User: What surface does this antibody Fv cover on its target, a Chaetomium peptidylprolyl isomerase?

Target: MGVTRTTHVTGDGPQPVKGQTVTIEYTGWLKDTSQPSNRGKMFDTSVGGADFVTEIGIGRLITGWDEAVLDMRVGERATLDITSDYGYGEKGFHGHIPPNADLIFDVHLKAVQ

Starting Fv: VH: EVKLEESGGGLVQPGGSMKLSCAASGFTRNDFHIDWVRQSPEKGLEWVAEIIQLRKLNAIHYAESVKGRFTVSRDDSKSSVYLQMNSLRAEDTGIYYCSGFDGDYWGQGTLVTVSA VL: QVVLTQSPGIMSASPGEKVTITCSASSSVSEMYWFQQKPGTSPKLWIYSASKLASGVPARFRGSGSGTSYSLTISRMEAEDAATYYCQQVTPTTVTFGGGTKLEIK

Folding the sequences together gives this model.
Amino acid sequence: MGVTRTTHVTGDGPQPVKGQTVTIEYTGWLKDTSQPSNRGKMFDTSVGGADFVTEIGIGRLITGWDEAVLDMRVGERATLDITSDYGYGEKGFHGHIPPNADLIFDVHLKAVQ
Amino acid sequence: EVKLEESGGGLVQPGGSMKLSCAASGFTRNDFHIDWVRQSPEKGLEWVAEIIQLRKLNAIHYAESVKGRFTVSRDDSKSSVYLQMNSLRAEDTGIYYCSGFDGDYWGQGTLVTVSA
Amino acid sequence: QVVLTQSPGIMSASPGEKVTITCSASSSVSEMYWFQQKPGTSPKLWIYSASKLASGVPARFRGSGSGTSYSLTISRMEAEDAATYYCQQVTPTTVTFGGGTKLEIK
Repeated sequence: MGVTRTTHVTGDGPQPVKGQTVTIEYTGWLKDTSQPSNRGKMFDTSVGGADFVTEIGIGRLITGWDEAVLDMRVGERATLDITSDYGYGEKGFHGHIPPNADLIFDVHLKAVQ
Repeated sequence: EVKLEESGGGLVQPGGSMKLSCAASGFTRNDFHIDWVRQSPEKGLEWVAEIIQLRKLNAIHYAESVKGRFTVSRDDSKSSVYLQMNSLRAEDTGIYYCSGFDGDYWGQGTLVTVSA
Repeated sequence: QVVLTQSPGIMSASPGEKVTITCSASSSVSEMYWFQQKPGTSPKLWIYSASKLASGVPARFRGSGSGTSYSLTISRMEAEDAATYYCQQVTPTTVTFGGGTKLEIK
């Protein structure tokens, strides 16, 4: 239950503080244990476009991100394995995230301000 | 708590234009989904358009019956979504609702009457 | 494009009767919703994910089905249940409503 962060590349930069603006490159998949690396259908990505810029830790994002990204350092690349209660819950998100879906994100924290 | 309120309906002639507003308050999440849904005695509930934000995914989709004539837009500074309706036809007559969070919230509706 | 066909279009039931309203899809759907609407009011979400009751919905309501065949059942009709019920399916790009079922109390 919750979010599990697996770090692939450590970061040397600052750790975000609640309310700061972060710049993140990410890809998100529905978790599917029948697929390679548990990555099912991709539902969203910032790759190929502008990075995702947002305030962190203040309830603008799903709980799994708000918690896990606060523990990252700038430069870090990690995988977030998020249970549905830390994601979009039992209702999901209108045709894109089904009910009770667990999620896999690859994230790269590029900057904090 | 999210609240939705439509405005801008009224009487308009065929071929005319009208802009509806959906004011949303209490919305705190970065991701959101608003639908425009209309209702007439003849057709019941009929989906018109949606506007979605899911992180970087931004999409606007339209029912075939309104594609090319209706445009959805938003103004985040006013927490509002708009429906610009052009080239209106009699069959566009109905009560127009905005609906949010997969149908959890509905406004009160605004009546659009397209009549010569 | 998925077409939702509700049956019956209109029906009456006495207090205490079991009521079943059906919604058939022209192709398999993954998410089915039901809405209740009373005259002069906005629709209300009643059932989501085919079988889960929205907040405040009485336990006498049940949703069921999968694939192309879905139903809303009231185990024992109450006067307050008289309303029009709409099914709805959702895809990443479209939303479709059924034609509605008007449920009246005898």

Advisor: It covers an aromatic pocket formed by Y26, F52, W65 and F105, with D44 at the rim, plus the loops at R60–I62 and E90–P99. All structures and outcomes here are computed, not measured. Numbering is sequential along each chain; binder residues carry VH or VL, and the rest are the target's. Each step is compared with the parent, the best design so far.

User: VH N30 hydrogen-bonds to T54 and, backbone to backbone, R60. VL E31 grazes G95 and I97–P99. Is predicted binding better or worse after VH N30I with VL E31W?

Advisor: Better, so this becomes the parent. VH I30 trades the T54 bond for packing on F52 and keeps the backbone bond. VL W31 lies along H94–P98. Both plausibly bury more nonpolar surface, though neither is tested alone.

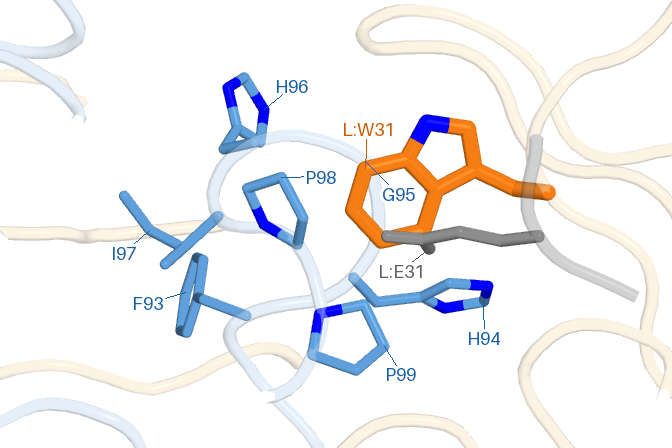
VL E31W beside F93–P99, with the old side chain gray, the new one orange and target residues blue. Here and below, any dashes link polar atoms that lie close in one sampled model; only those that persist from model to model count as bonds in the text.

User: VH R29 rests on L61 and I62, and VH R55 on the four pocket aromatics. Do VH R29F and VH R55M push predicted affinity up or down?

Advisor: Neither, it seems, and the parent stays. VH F29 adds R60 and Y88, while VH M55 meets the same aromatics. That suggests the pocket needs no positive charge.

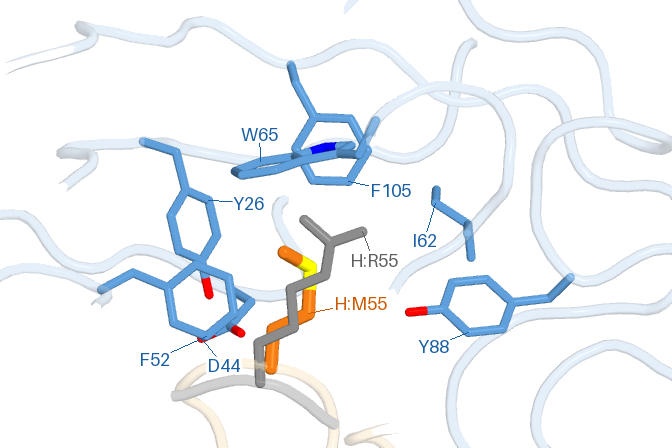
VH R55M near Y26, F52, W65 and F105.

User: VH F32 only brushes F93, as VL P92 does G95 and H96. Is VH F32G with VL P92W likely to strengthen binding?

Advisor: No, it probably weakens it. VL W92 packs against K41, G95 and H96, but VH R55 loses W65 and F105. VH G32 still skims F93; removing the ring may deprive CDR-H1 of support.

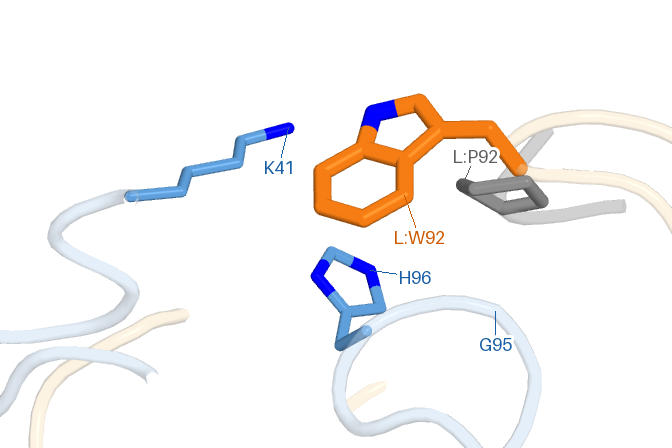
VL P92W near K41, G95 and H96, with the old binder laid onto the new pose.

User: Again at that marginal F93 contact, is VH F32P a predicted gain of affinity?

Advisor: No, predicted affinity falls sharply, and no reliable bound arrangement emerges. Proline removes the ring and constrains the backbone, so this position may matter for loop shape.

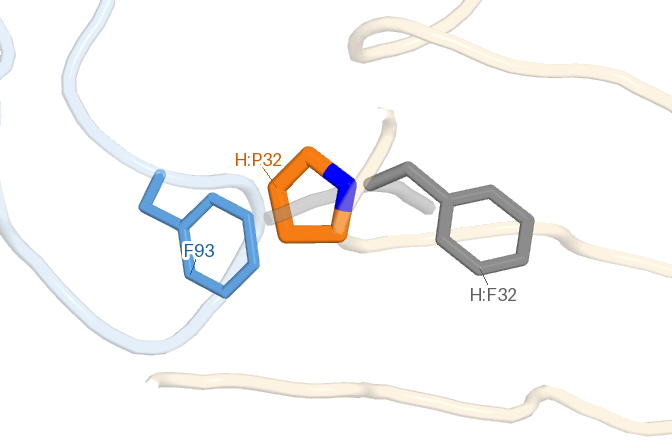
VH F32P beside F93.

User: VH H33 contacts F93 and H94, and VH R55 occupies the pocket. Give me a call on VH H33N with VH R55L: keep, cut or indifferent?

Advisor: Keep; predicted binding improves, giving a new parent. VH N33 retains F93. VH L55 touches all four aromatics and adds a backbone hydrogen bond to D44, on which VH L57 now packs. Leucine may fill the pocket without the cost of burying charge, but either edit could contribute.

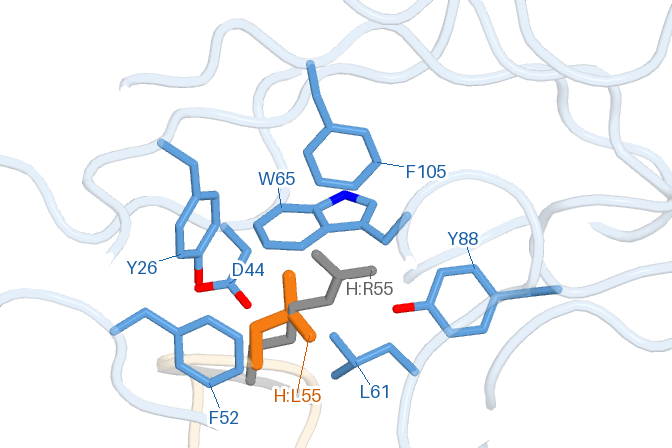
VH R55L with Y26, D44, F52, W65 and F105.

User: VH T28 skims G59 and R60, and VH N33 sits against F93. Would modelled binding be better or worse after VH T28I and VH N33Q?

Advisor: Neither, it should be similar, so the parent stands. VH I28 remains peripheral. VH Q33 adds H94 while VH I52 loses F93, perhaps an even trade.

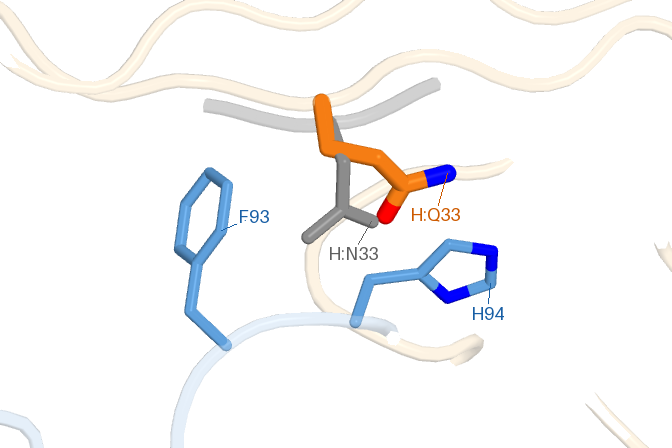
VH N33Q beside F93 and H94.

User: VH L55 fills the pocket, and VL P92 lightly meets G95 and H96. Do VH L55V and VL P92T move predicted affinity up or down?

Advisor: Down. VL T92 packs on both loop residues, but VH V55 loses W65 and F105. Valine is probably too short to reach them.

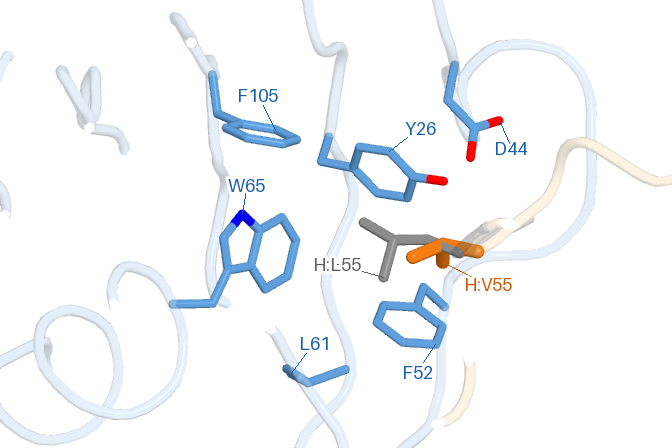
VH L55V with Y26, F52, W65 and F105.

User: VH L55 and VH L57 both bond to D44 through their backbones, and the latter packs on D44 and H96. Is VH L55P with VH L57G likely to strengthen binding?

Advisor: No, it probably weakens it greatly. VH P55 keeps only F52, VH G57 has no stable contact, and VH K56 also loses its D44 bond. Proline has no amide hydrogen to donate and glycine adds flexibility, which together may undo this backbone grip.

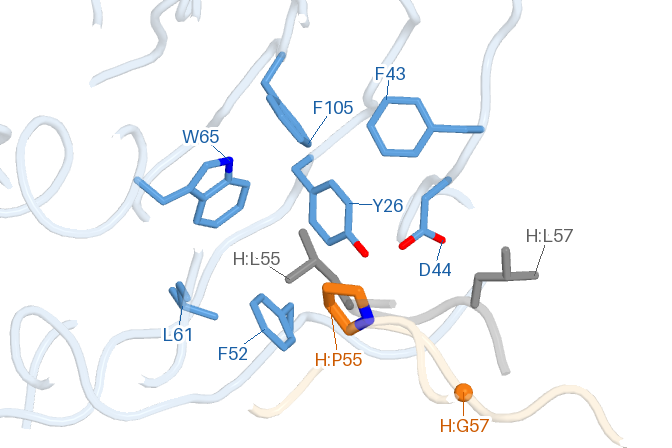
VH L55P and VH L57G near D44, F52 and W65.

User: VL M32 makes no consistent target contact. Is VL M32F a gain-of-affinity edit in the predictions?

Advisor: Yes, predicted affinity improves, and this becomes the parent. VL F32 does not engage the target either. However, VL W31 gains packing and a hydrogen bond with I97, and VL S49 bonds to the E90 backbone. The ring may help by positioning its neighbours.

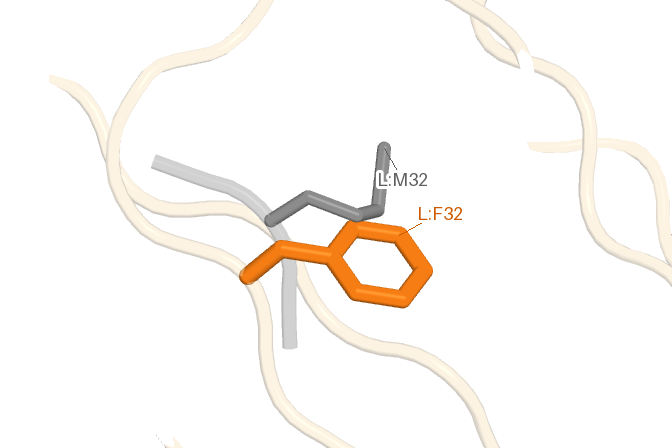
VL M32F, with no target residue close enough to be drawn.

User: VH L54 lies against Y88 and F93. VL Y48 packs on E90 and K91 and hydrogen-bonds to E90. Keep, cut or indifferent on VH L54W with VL Y48F?

Advisor: Cut; predicted binding is far worse. VH W54 leaves Y88 and meets F43, D44, F93 and H96, suggesting it is too bulky for leucine's place. VL F48 keeps the packing but lacks the hydroxyl for E90. Either could be costly.

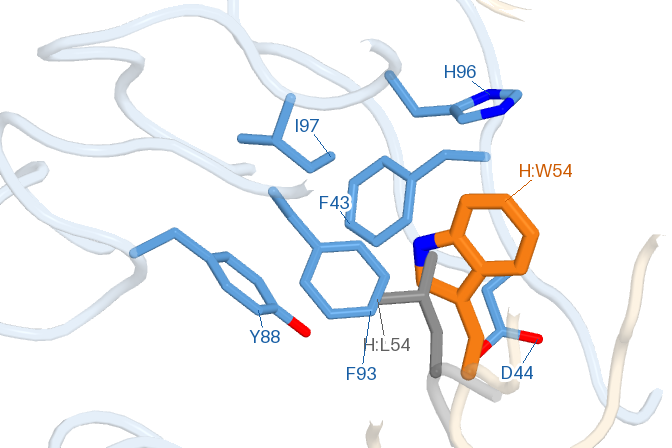
VH L54W among F43, D44, Y88, F93 and H96.

User: VH D31 touches Y88, and VH L54 touches Y88 and F93. Is predicted binding better or worse after VH D31N and VH L54G?

Advisor: Much worse, apparently, with no trustworthy pose to inspect. Glycine presumably leaves a gap against those rings, although the charge lost at VH 31 may also matter.

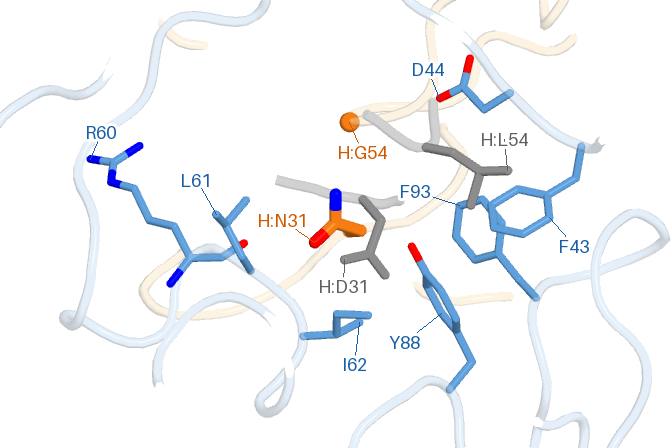
VH D31N and VH L54G near Y88 and F93.

User: VH Q53 grazes F93. In this parent, VH L55 contacts Y26, F52 and W65 and bonds to D44. What is your opinion on VH Q53Y with VH L55E: predicted affinity up or down?

Advisor: Down, by a lot. VH Y53 remains marginal, while VH E55 packs only on F52 and sits near the negatively charged D44. Repulsion and the cost of burying a carboxylate are likely reasons.

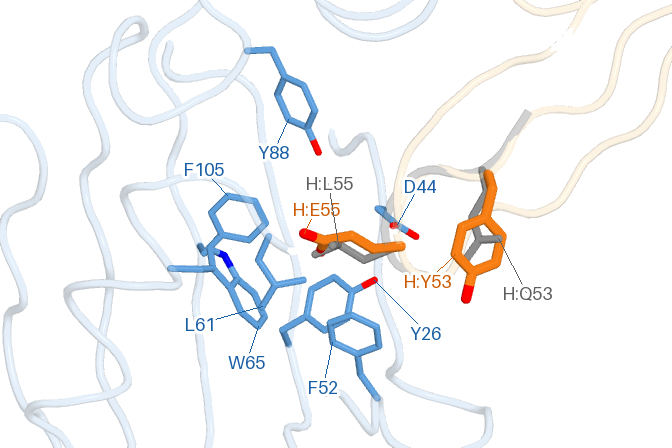
VH L55E and VH Q53Y, with Y26, D44, F52 and W65.

User: Starting from those same leucine contacts, is VH L55V alone likely to strengthen binding?

Advisor: No, it probably weakens it. Valine keeps Y26, F52 and the D44 bond but misses W65. With no accompanying edit, this supports the idea that depth matters.

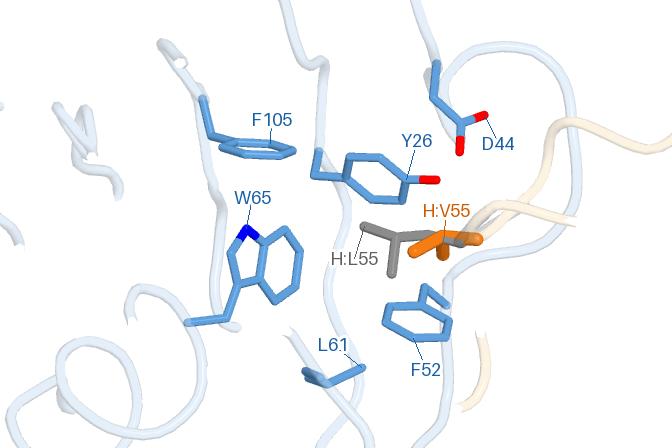
VH L55V with Y26, D44, F52 and W65.

User: VH R29 leans on L61 and I62. Is VH R29Y a predicted gain of affinity?

Advisor: No, it is expected to reduce affinity. VH Y29 shifts to G59, and VH L55 loses W65 and its D44 bond. Phenylalanine seemed tolerated here in an earlier parent, so the hydroxyl may be the problem.

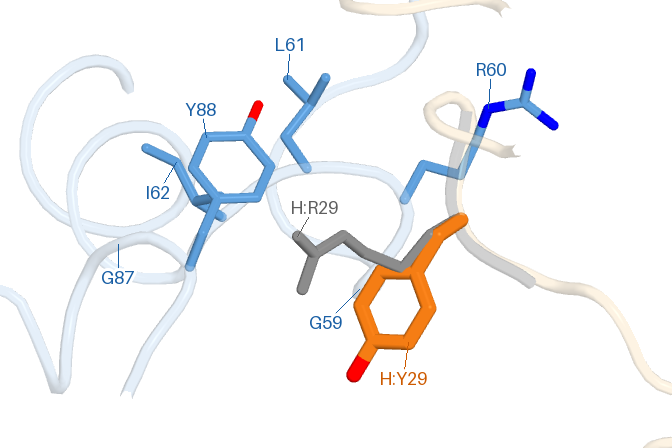
VH R29Y near G59, L61 and I62.

User: With VH Q53 at the edge of F93 and VH L55 in the pocket, keep, cut or indifferent on VH Q53I with VH L55K?

Advisor: Cut; modelled binding worsens. VH I53 hardly reaches F93, and VH K55 preserves leucine's contacts, so their contacts do not explain the drop. Burying lysine's charge may be costly, and VL W31 also loses H94.

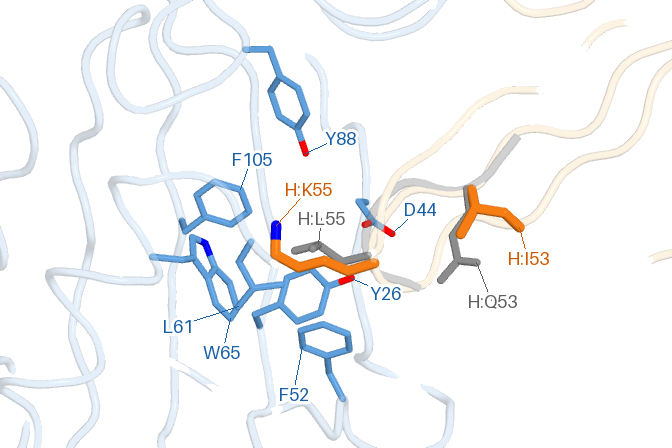
VH L55K and VH Q53I, with Y26, D44, F52 and W65.

User: Which design is best overall, and what does this target want?

Advisor: The best carries VH N30I, H33N and R55L with VL E31W and M32F. It is predicted to bind far better than the start, with a confidently modelled interface.

Final Fv: VH: EVKLEESGGGLVQPGGSMKLSCAASGFTRIDFNIDWVRQSPEKGLEWVAEIIQLLKLNAIHYAESVKGRFTVSRDDSKSSVYLQMNSLRAEDTGIYYCSGFDGDYWGQGTLVTVSA VL: QVVLTQSPGIMSASPGEKVTITCSASSSVSWFYWFQQKPGTSPKLWIYSASKLASGVPARFRGSGSGTSYSLTISRMEAEDAATYYCQQVTPTTVTFGGGTKLEIK

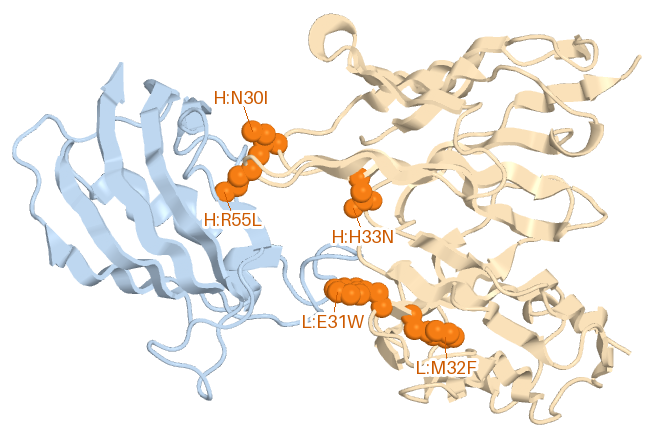
The final complex, target pale blue and binder pale orange, with side chains that differ from the start as orange spheres.

The predictions favor a CDR-H2 anchor: a nonpolar VH 55 long enough to reach W65, leucine at VH 54 against Y88 and F93, and backbone bonds from VH 55–57 to D44. Around it, they favor VH I30 on F52, VH R29 on L61 and I62, and VL W31 along H94–P98 with VL F32 next to it. VH D104 and VL Y48 supply polar partners for K91 and E90.

They disfavor valine at VH 55, proline at VH 32 and tyrosine at VH 29. With less certainty, since these come in pairs, they also argue against proline, glutamate or lysine at VH 55, glycine at VH 32 or 57, a much larger or smaller VH 54, and removing the VL Y48 hydroxyl.